Side-chain replacements in a minibinder against a HEAT repeat protein

An exposed phenylalanine marks the binding site on this HEAT repeat-containing protein from Methanosarcina thermophila, lying among aliphatic side chains with charged residues nearby. All structures and binding effects described here were computed, not measured.

Target sequence: MKMFSIYSCGYRKKECGENVIFFIKERAFKDEHYSVRGVALQELANGWRNEPEVLQFVRDRCVHDEDNMVRGNAVSLLASLWPDEPGTFEMIMDKAVSDEHYSVRKTAMEELAKRKSAGI

Starting binder: DDDRSEEETAEQIARLYEFIKELFDNFPALRKNPALAARYRSAYATGDPEALERLIREFIEALSQ

This is the structural model for those sequences.
């Protein structure tokens, strides 16, 4: 992607929106601190939940982020923003059983309990 | 119940502030919003990670519209 084109996007609003997504994804992926990665991920998902690339990105971070706080945040986002999306239930179940960190497993179990209470 | 230290919290604050600054520097829509610009000017003094995260949320919400 040509970062230089961001500065010339005053006419094409859709390109500016895609550049915002790219900017935030970079911080959610590359920042050294889990707090930045977590808030970037959360707000990316909240703001652009209808973009297919955002769902795929949240799924990727749920599996691959090294920090349990970010992975747990991703579980909660999947459950809340994409509750009916194919694959969401299976991913939450997998994290509840197999994530290495107890806090992610607990978060996933809590989300499963919410799904049962809501009839999903 | 997390294991953060005072040094880790200070680093967290610095990194969150840097993210706010980069958003503000890169996106004119934020600079053109007087309420957000005022909150950016006071962000350094918050000293509270949750407050900085809320400001990031408001910045990104503004960019998502």
């Amino acid at each position: 992607m040509k970062m230089f084109s961001i500065y010339s996007c005053g006419y094409r609003k859709k390109e500016c929106g895609e550049n915002v997504i790219f900017f935030i994804k970079e911080r959610a992926f590359k920042d050294e601190h889990y707090s930045v990665r977590g808030v970037a991920l959360q707000e990316l998902a909240n703001g652009w939940r209808n973009e297919p690339e955002v769902l795929q990105f949240v799924r990727d971070r749920c599996v691959h982020d090294e920090d349990n706080m970010v992975r747990g945040n991703a579980v909660s986002l999947l459950a809340s923003l994409w509750p009916d999306e194919p694959g969401t239930f299976e991913m939450i179940m997998d994290k509840a059983v197999s994530d290495e960190h107890y806090s992610v497993r607990k978060t996933a179990m809590e989300e499963l309990a919410k799904r049962k209470s809501a009839g999903i | 119940d997390d294991d953060r230290s005072e040094e880790e919290t200070a680093e967290q604050i610095a990194r969150l502030y840097e993210f706010i600054k980069e958003l503000f520097d890169n996106f004119p829509a934020l600079r053109k919003n007087p309420a957000l610009a005022a909150r950016y000017r006071s962000a350094y003094a918050t000293g509270d990670p949750e407050a900085l995260e809320r400001l990031i949320r408001e910045f990104i919400e503004a960019l998502s519209q």

The 65-residue minibinder faced the site mainly with helices 1 and 4. Each candidate was made from, and compared with, the best design so far, called the template. Replacements always refer to the binder, and residues of the target are labelled as such.

1. p.Glu8Ser + p.Arg57Lys + p.Leu63Tyr greatly underperformed in silico. No reliable binding mode emerged. In the template, Glu8 had grazed target His33 and Tyr34, Arg57 had rested against target Glu43, and Leu63 had met target Val20. A bulky phenol may have fitted poorly beside that valine.

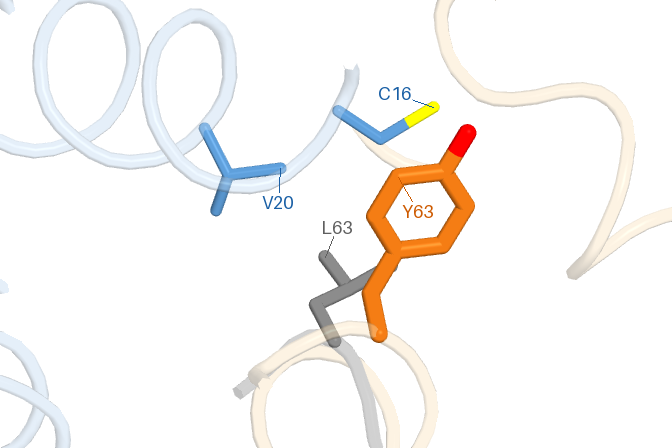
p.Leu63Tyr near target Cys16 and Val20, with the old side chain gray, the new one orange and target residues blue. In every panel, a dashed line is a polar contact in that particular model; the description keeps to bonds found in a majority of the models.

2. With p.Gln12Asn + p.Ile56Tyr + p.Ser64Val, predicted affinity decreased sharply, and the binder's position was uncertain. Gln12 had hydrogen-bonded to target Ser35, which a shorter amide might not reach. The other replacements added bulk where Ile56 had met target Val39 and Ser64 had met target Gly47 and Trp48.

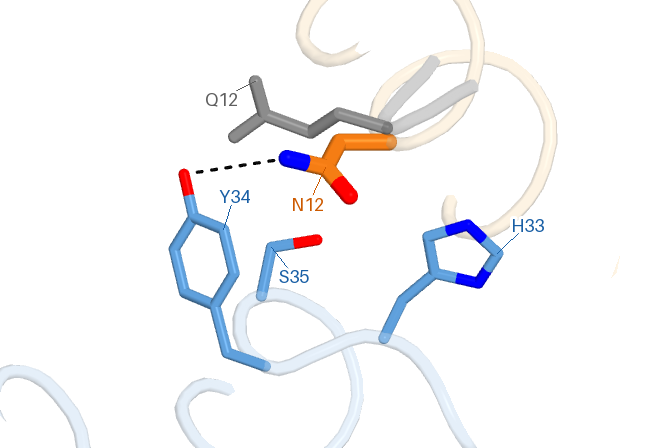
p.Gln12Asn with target His33, Tyr34 and Ser35.

3. p.Gln12Tyr + p.Glu22Asp + p.Leu23Glu + p.Ser64His was expected to hurt considerably. The complex could not be modelled with confidence. Leu23 had lain against target Phe23, an unfavorable setting for a carboxylate, and shortening Glu22 may have strained its salt bridge to target Arg27.

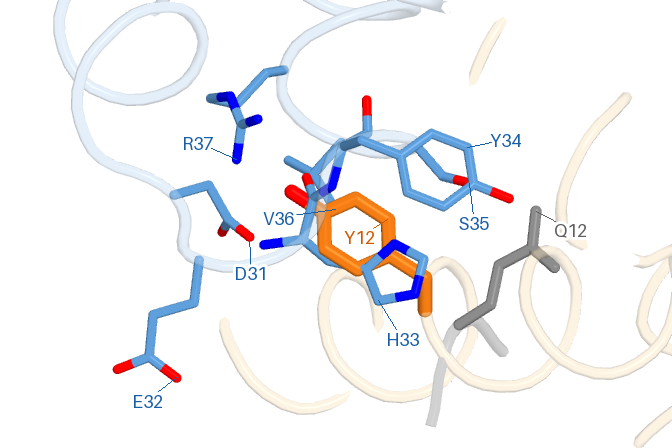
p.Gln12Tyr overlaid on the template's pose, beside target residues Asp31 to Arg37.

4. For p.Glu8Val + p.Leu16Met + p.Glu18Arg + p.Ile60Gln, predicted binding was much reduced, with no dependable placement. Ile60 had nestled among target Ile24, Glu43 and Trp48, and an amide could be costly to bury in this largely nonpolar spot. Leu16's fit against target Val36 may also have suffered.

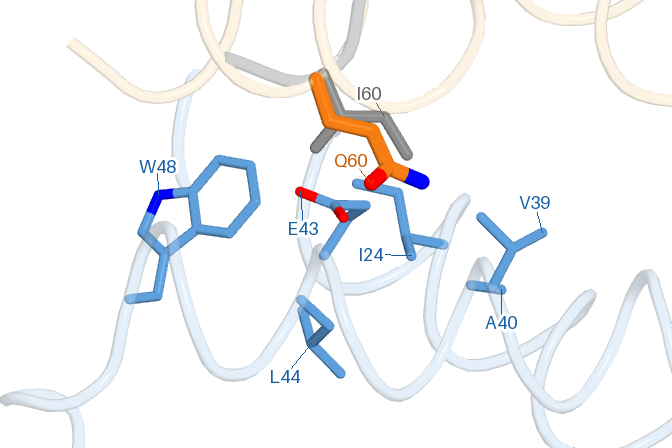
p.Ile60Gln overlaid on the template's pose, near target Ile24, Glu43 and Trp48.

5. p.Glu18Ile + p.Ile60Leu + p.Ser64Glu fell far behind the template in silico. All three positions kept their partners, and Arg57 even gained a salt bridge to target Glu43. On helix 1, however, Phe19 lost contact with target Val36 and Val39. Altered side-chain shapes on helix 4 may have unseated this ring from a distance.

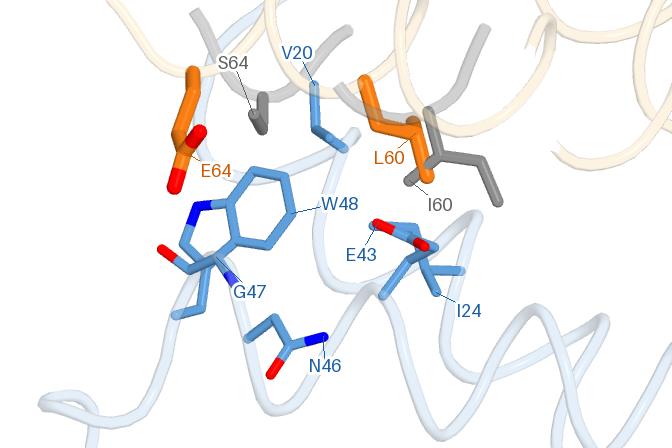
p.Ile60Leu and p.Ser64Glu with target Ile24, Glu43, Gly47 and Trp48.

6. p.Glu11Ile + p.Gln12Thr + p.Arg57Met + p.Ser64Glu brought a large decrease in predicted affinity. Ile11 and Thr12 only brushed target His33, where their predecessors had sat closely, and the hydrogen bond to target Ser35 disappeared. Short, branched side chains apparently lacked the reach. Positions 57 and 64 kept their contacts.

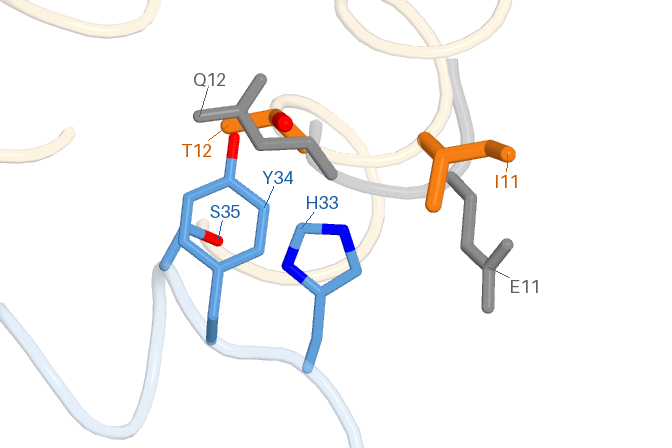
p.Gln12Thr and p.Glu11Ile with target His33, Tyr34 and Ser35.

7. The candidate p.Arg4Tyr + p.Phe27Ser + p.Ile56Tyr + p.Ile60Ser underperformed heavily in silico and found no trustworthy orientation. Arg4 had made no lasting contact, but Phe27, in the loop after helix 1, had covered target Val20 and Phe23. Serines at both 27 and 60 probably removed too much hydrophobic surface.

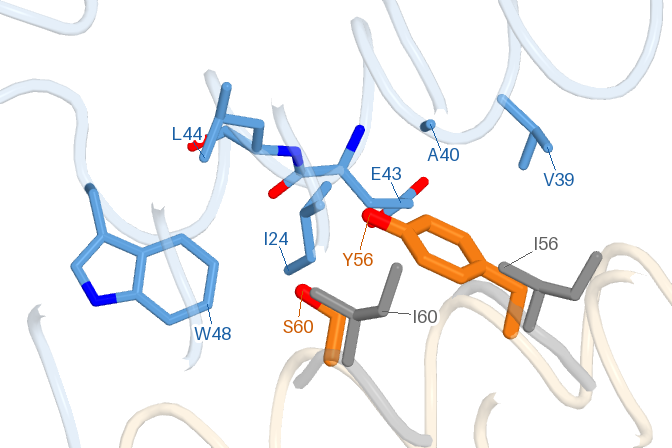
p.Ile56Tyr and p.Ile60Ser overlaid on the template's pose, near target Ile24, Val39, Glu43 and Trp48.

8. Predicted binding for p.Gln12Leu + p.Arg15His + p.Leu16Val + p.Ile60Lys was strongly reduced, leaving the arrangement unresolved. Leucine could not reproduce Gln12's hydrogen bond, and a short, mostly neutral histidine was unlikely to preserve Arg15's salt bridge to target Asp31. Lys60 also brought charge to the patch beside target Ile24 and Trp48.

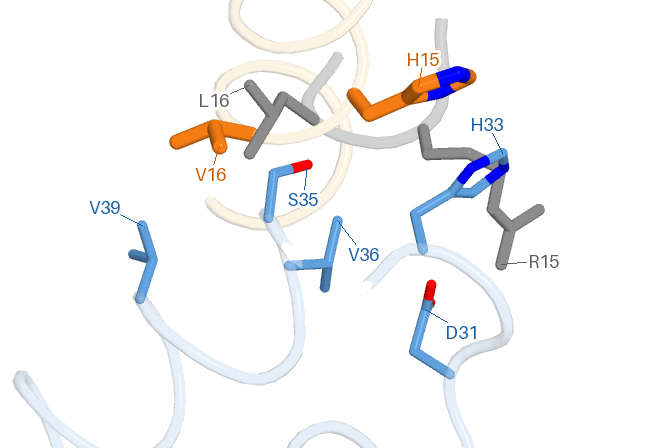
p.Arg15His and p.Leu16Val with target Asp31, His33, Val36 and Val39.

9. p.Asp2Glu + p.Glu8Asp + p.Arg57Ser + p.Ser64Ala outperformed the template in silico and took its place. Asp8 hydrogen-bonded to target His33 and Tyr34, which Glu8 had only skimmed. Ser57 added a hydrogen bond to target Glu43, Ala64 set a methyl group against target Trp48, and position 2 stayed clear of the interface. Short, well-placed polar groups plausibly helped, although no replacement was tested alone.

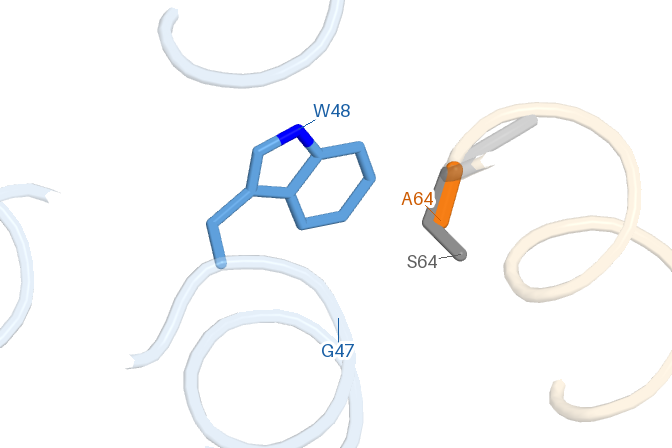
p.Ser64Ala with target Gly47 and Trp48.

10. On the new template, p.Arg15Lys + p.Phe19Leu + p.Glu22Met + p.Ser57Asp lowered predicted affinity steeply. No convincing complex formed. Phe19 had spanned target Arg27, Val36, Val39 and Ala40, a space leucine would probably underfill. Met22 could not pair with target Arg27, and Asp57 put a negative charge where serine had bonded to target Glu43.

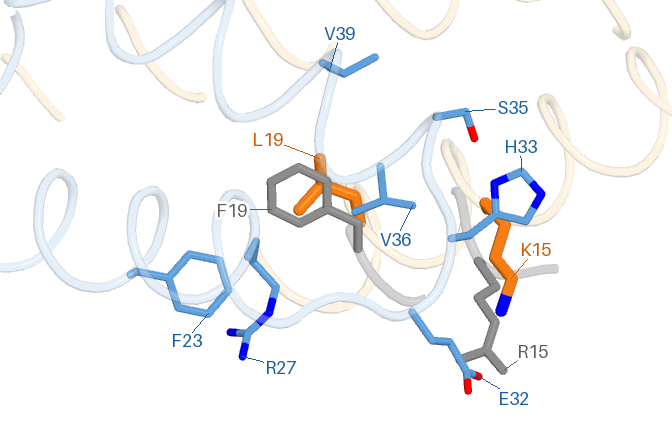
p.Phe19Leu and p.Arg15Lys with target Arg27, His33, Val36 and Val39.

11. p.Arg15Gln + p.Leu23Gln + p.Glu53Ile was expected to hurt binding substantially, and its docking was indeterminate. Arg15 had lain along target His33, Leu23 against target Phe23, and Glu53 against target Val39. Isoleucine might seem a natural partner for valine, but any benefit may have been outweighed by the two glutamines.

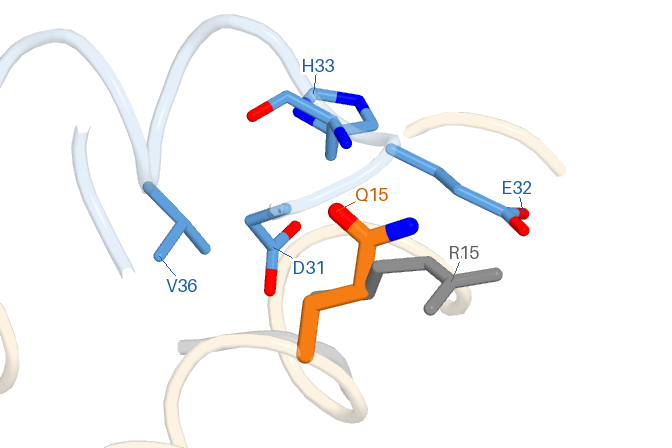
p.Arg15Gln overlaid on the template's pose, near target Asp31, Glu32, His33 and Val36.

12. With p.Glu22Tyr + p.Phe27Leu + p.Glu53Val, predicted binding was reduced. Tyr22 touched target Phe23 and Arg27 and hydrogen-bonded to target Glu26, but the salt bridge was gone. Leu27 and Val53 kept their partners, while binder Glu11 came close to the like-charged target Glu32. The new hydrogen bond seemingly did not make up for the lost ion pair and smaller loop residue.

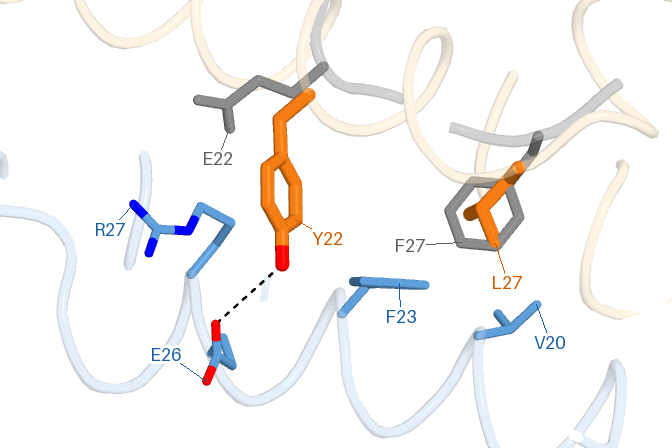
p.Glu22Tyr and p.Phe27Leu with target Val20, Phe23, Glu26 and Arg27.

13. p.Asp8Ser + p.Gln12Glu + p.Glu22Leu + p.Phe27Tyr underperformed by a wide margin in silico. Ser8 lost both hydrogen bonds to target His33 and Tyr34, and Leu22 gave up the salt bridge, scarcely reaching target Phe23 and Arg27. Glu12 and Tyr27 preserved the old contacts, which pointed toward the two lost carboxylates as the likelier cause.

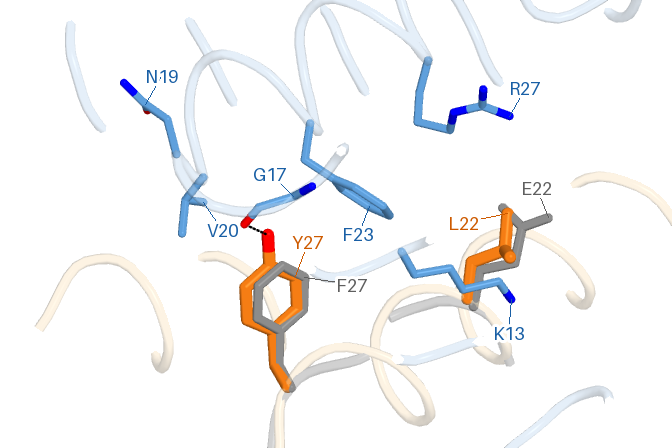
p.Phe27Tyr and p.Glu22Leu near target Val20, Phe23 and Arg27, with the old binder overlaid on the new pose.

14. After p.Glu22Arg + p.Ser57Lys + p.Leu63Tyr, predicted affinity dropped markedly and no pose was credible. Arg22 turned an attraction to target Arg27 into a likely repulsion. Lys57 offered a charge complementary to target Glu43 but replaced serine's compact hydrogen bond, and tyrosine again displaced the leucine beside target Val20.

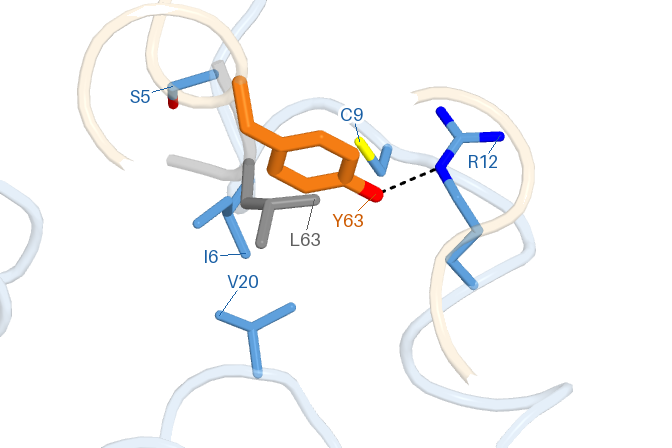
p.Leu63Tyr with target Ile6, Cys9, Arg12 and Val20.

15. p.Arg15Leu + p.Phe19Leu + p.Asn26Gln greatly reduced predicted binding, and the model did not settle on a placement. Asn26 had touched target Phe23, and lengthening it was the mildest change chemically. Losing the central ring of Phe19, or Arg15's long reach to target His33, seemed more likely to matter.

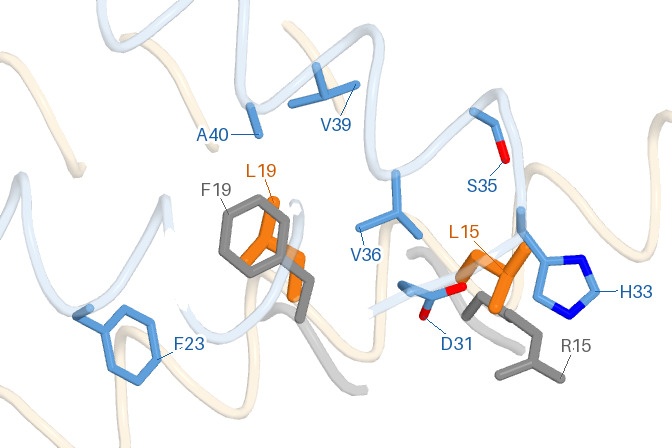
p.Phe19Leu and p.Arg15Leu with target Asp31, His33, Val36, Val39 and Ala40.

16. The combination p.Arg15Gln + p.Phe19His + p.Ile60Leu was expected to hurt severely. Its binding geometry remained unclear. Histidine kept a ring at 19, but a smaller, polar one, presumably ill suited to target Val36, Val39 and Ala40. The other two replacements had each appeared in earlier underperforming candidates, so the cause could not be separated.

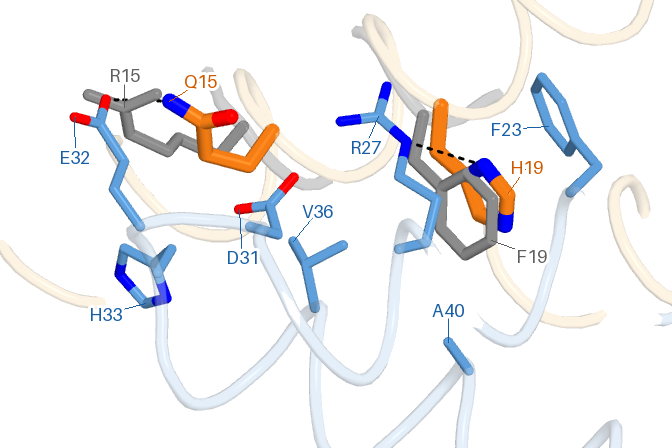
p.Arg15Gln and p.Phe19His with target Arg27, His33, Val36 and Ala40.

17. For p.Asp25Ala + p.Ala43Val + p.Glu61Gln, predicted affinity increased, and this candidate became the template. Glu61 had sat near the like-charged target Glu43, whereas Gln61 hydrogen-bonded to it. Trading repulsion for a donor of similar size was the likeliest explanation. Binder positions 25 and 43 made no persistent target contact, though they might have influenced the fold.

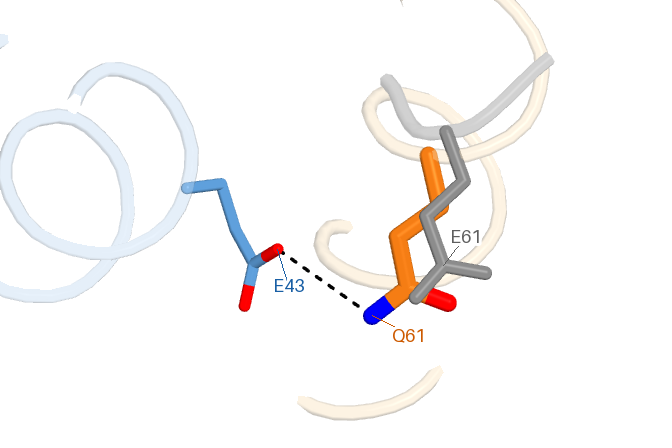
p.Glu61Gln with target Glu43.

18. p.Phe27Asn + p.Pro28Lys + p.Gln61Asn underperformed badly in silico. Asn27 left target Phe23 and only grazed target Val20, while Asn61, one methylene shorter than glutamine, lost the hydrogen bond to target Glu43. Position 28 stayed off the target, but removing proline may have loosened the start of helix 2.

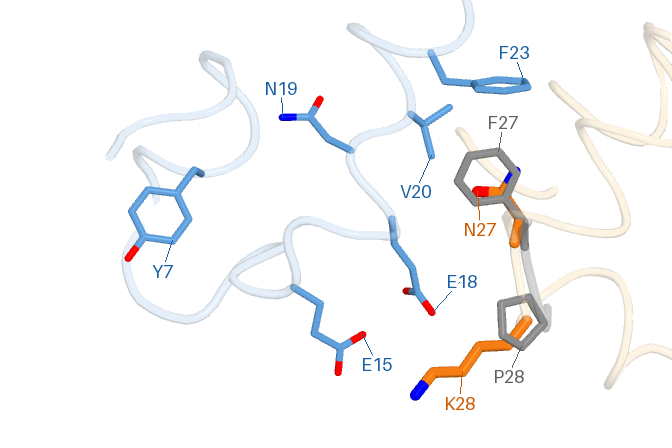
p.Phe27Asn and p.Pro28Lys with target Asn19, Val20 and Phe23.

The best design overall was candidate 17, carrying p.Asp2Glu + p.Glu8Asp + p.Asp25Ala + p.Ala43Val + p.Arg57Ser + p.Glu61Gln + p.Ser64Ala. It outperformed the starting binder in silico, with a confidently modelled interface.

Final binder: DEDRSEEDTAEQIARLYEFIKELFANFPALRKNPALAARYRSVYATGDPEALERLISEFIQALAQ

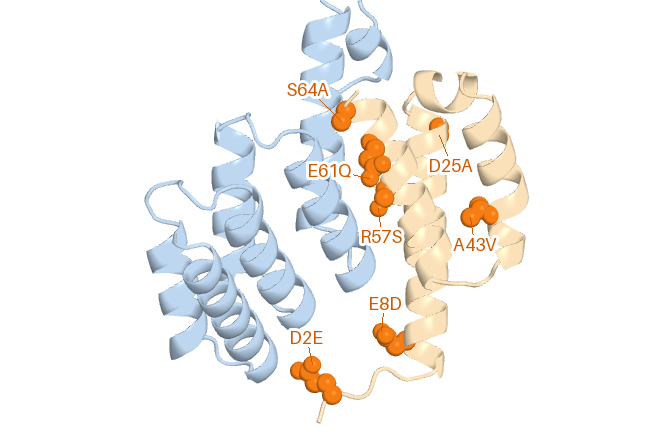
The whole final complex, with the target pale blue, the binder pale orange and side chains that differ from the start as orange spheres.

Because replacements always came in groups, the preferences of single positions remained inferences. The predictions favored a hydrophobic center: Phe19 over target Val36, Val39 and Ala40, flanked by Leu16 and Ile56; Leu23, Phe27 and Leu63 around target Val20 and Phe23; and Ile60 against target Ile24 and Trp48. A small alanine at 64 suited target Gly47 and Trp48.

Around this center, the predictions favored polar groups of the right length and charge: Asp8 for target His33 and Tyr34, Gln12 for target Ser35, Arg15 for target Asp31 and His33, and Glu22 for target Arg27. In the final model, Arg4 also reached target Tyr34 and Asp67. Target Glu43 was best served by the neutral donors Ser57 and Gln61. The predictions argued against acids facing that glutamate, giving up the carboxylate at 22, shrinking Phe19 or Phe27, putting polar groups at 23 or 60, and adding bulk at 56, 63 or 64.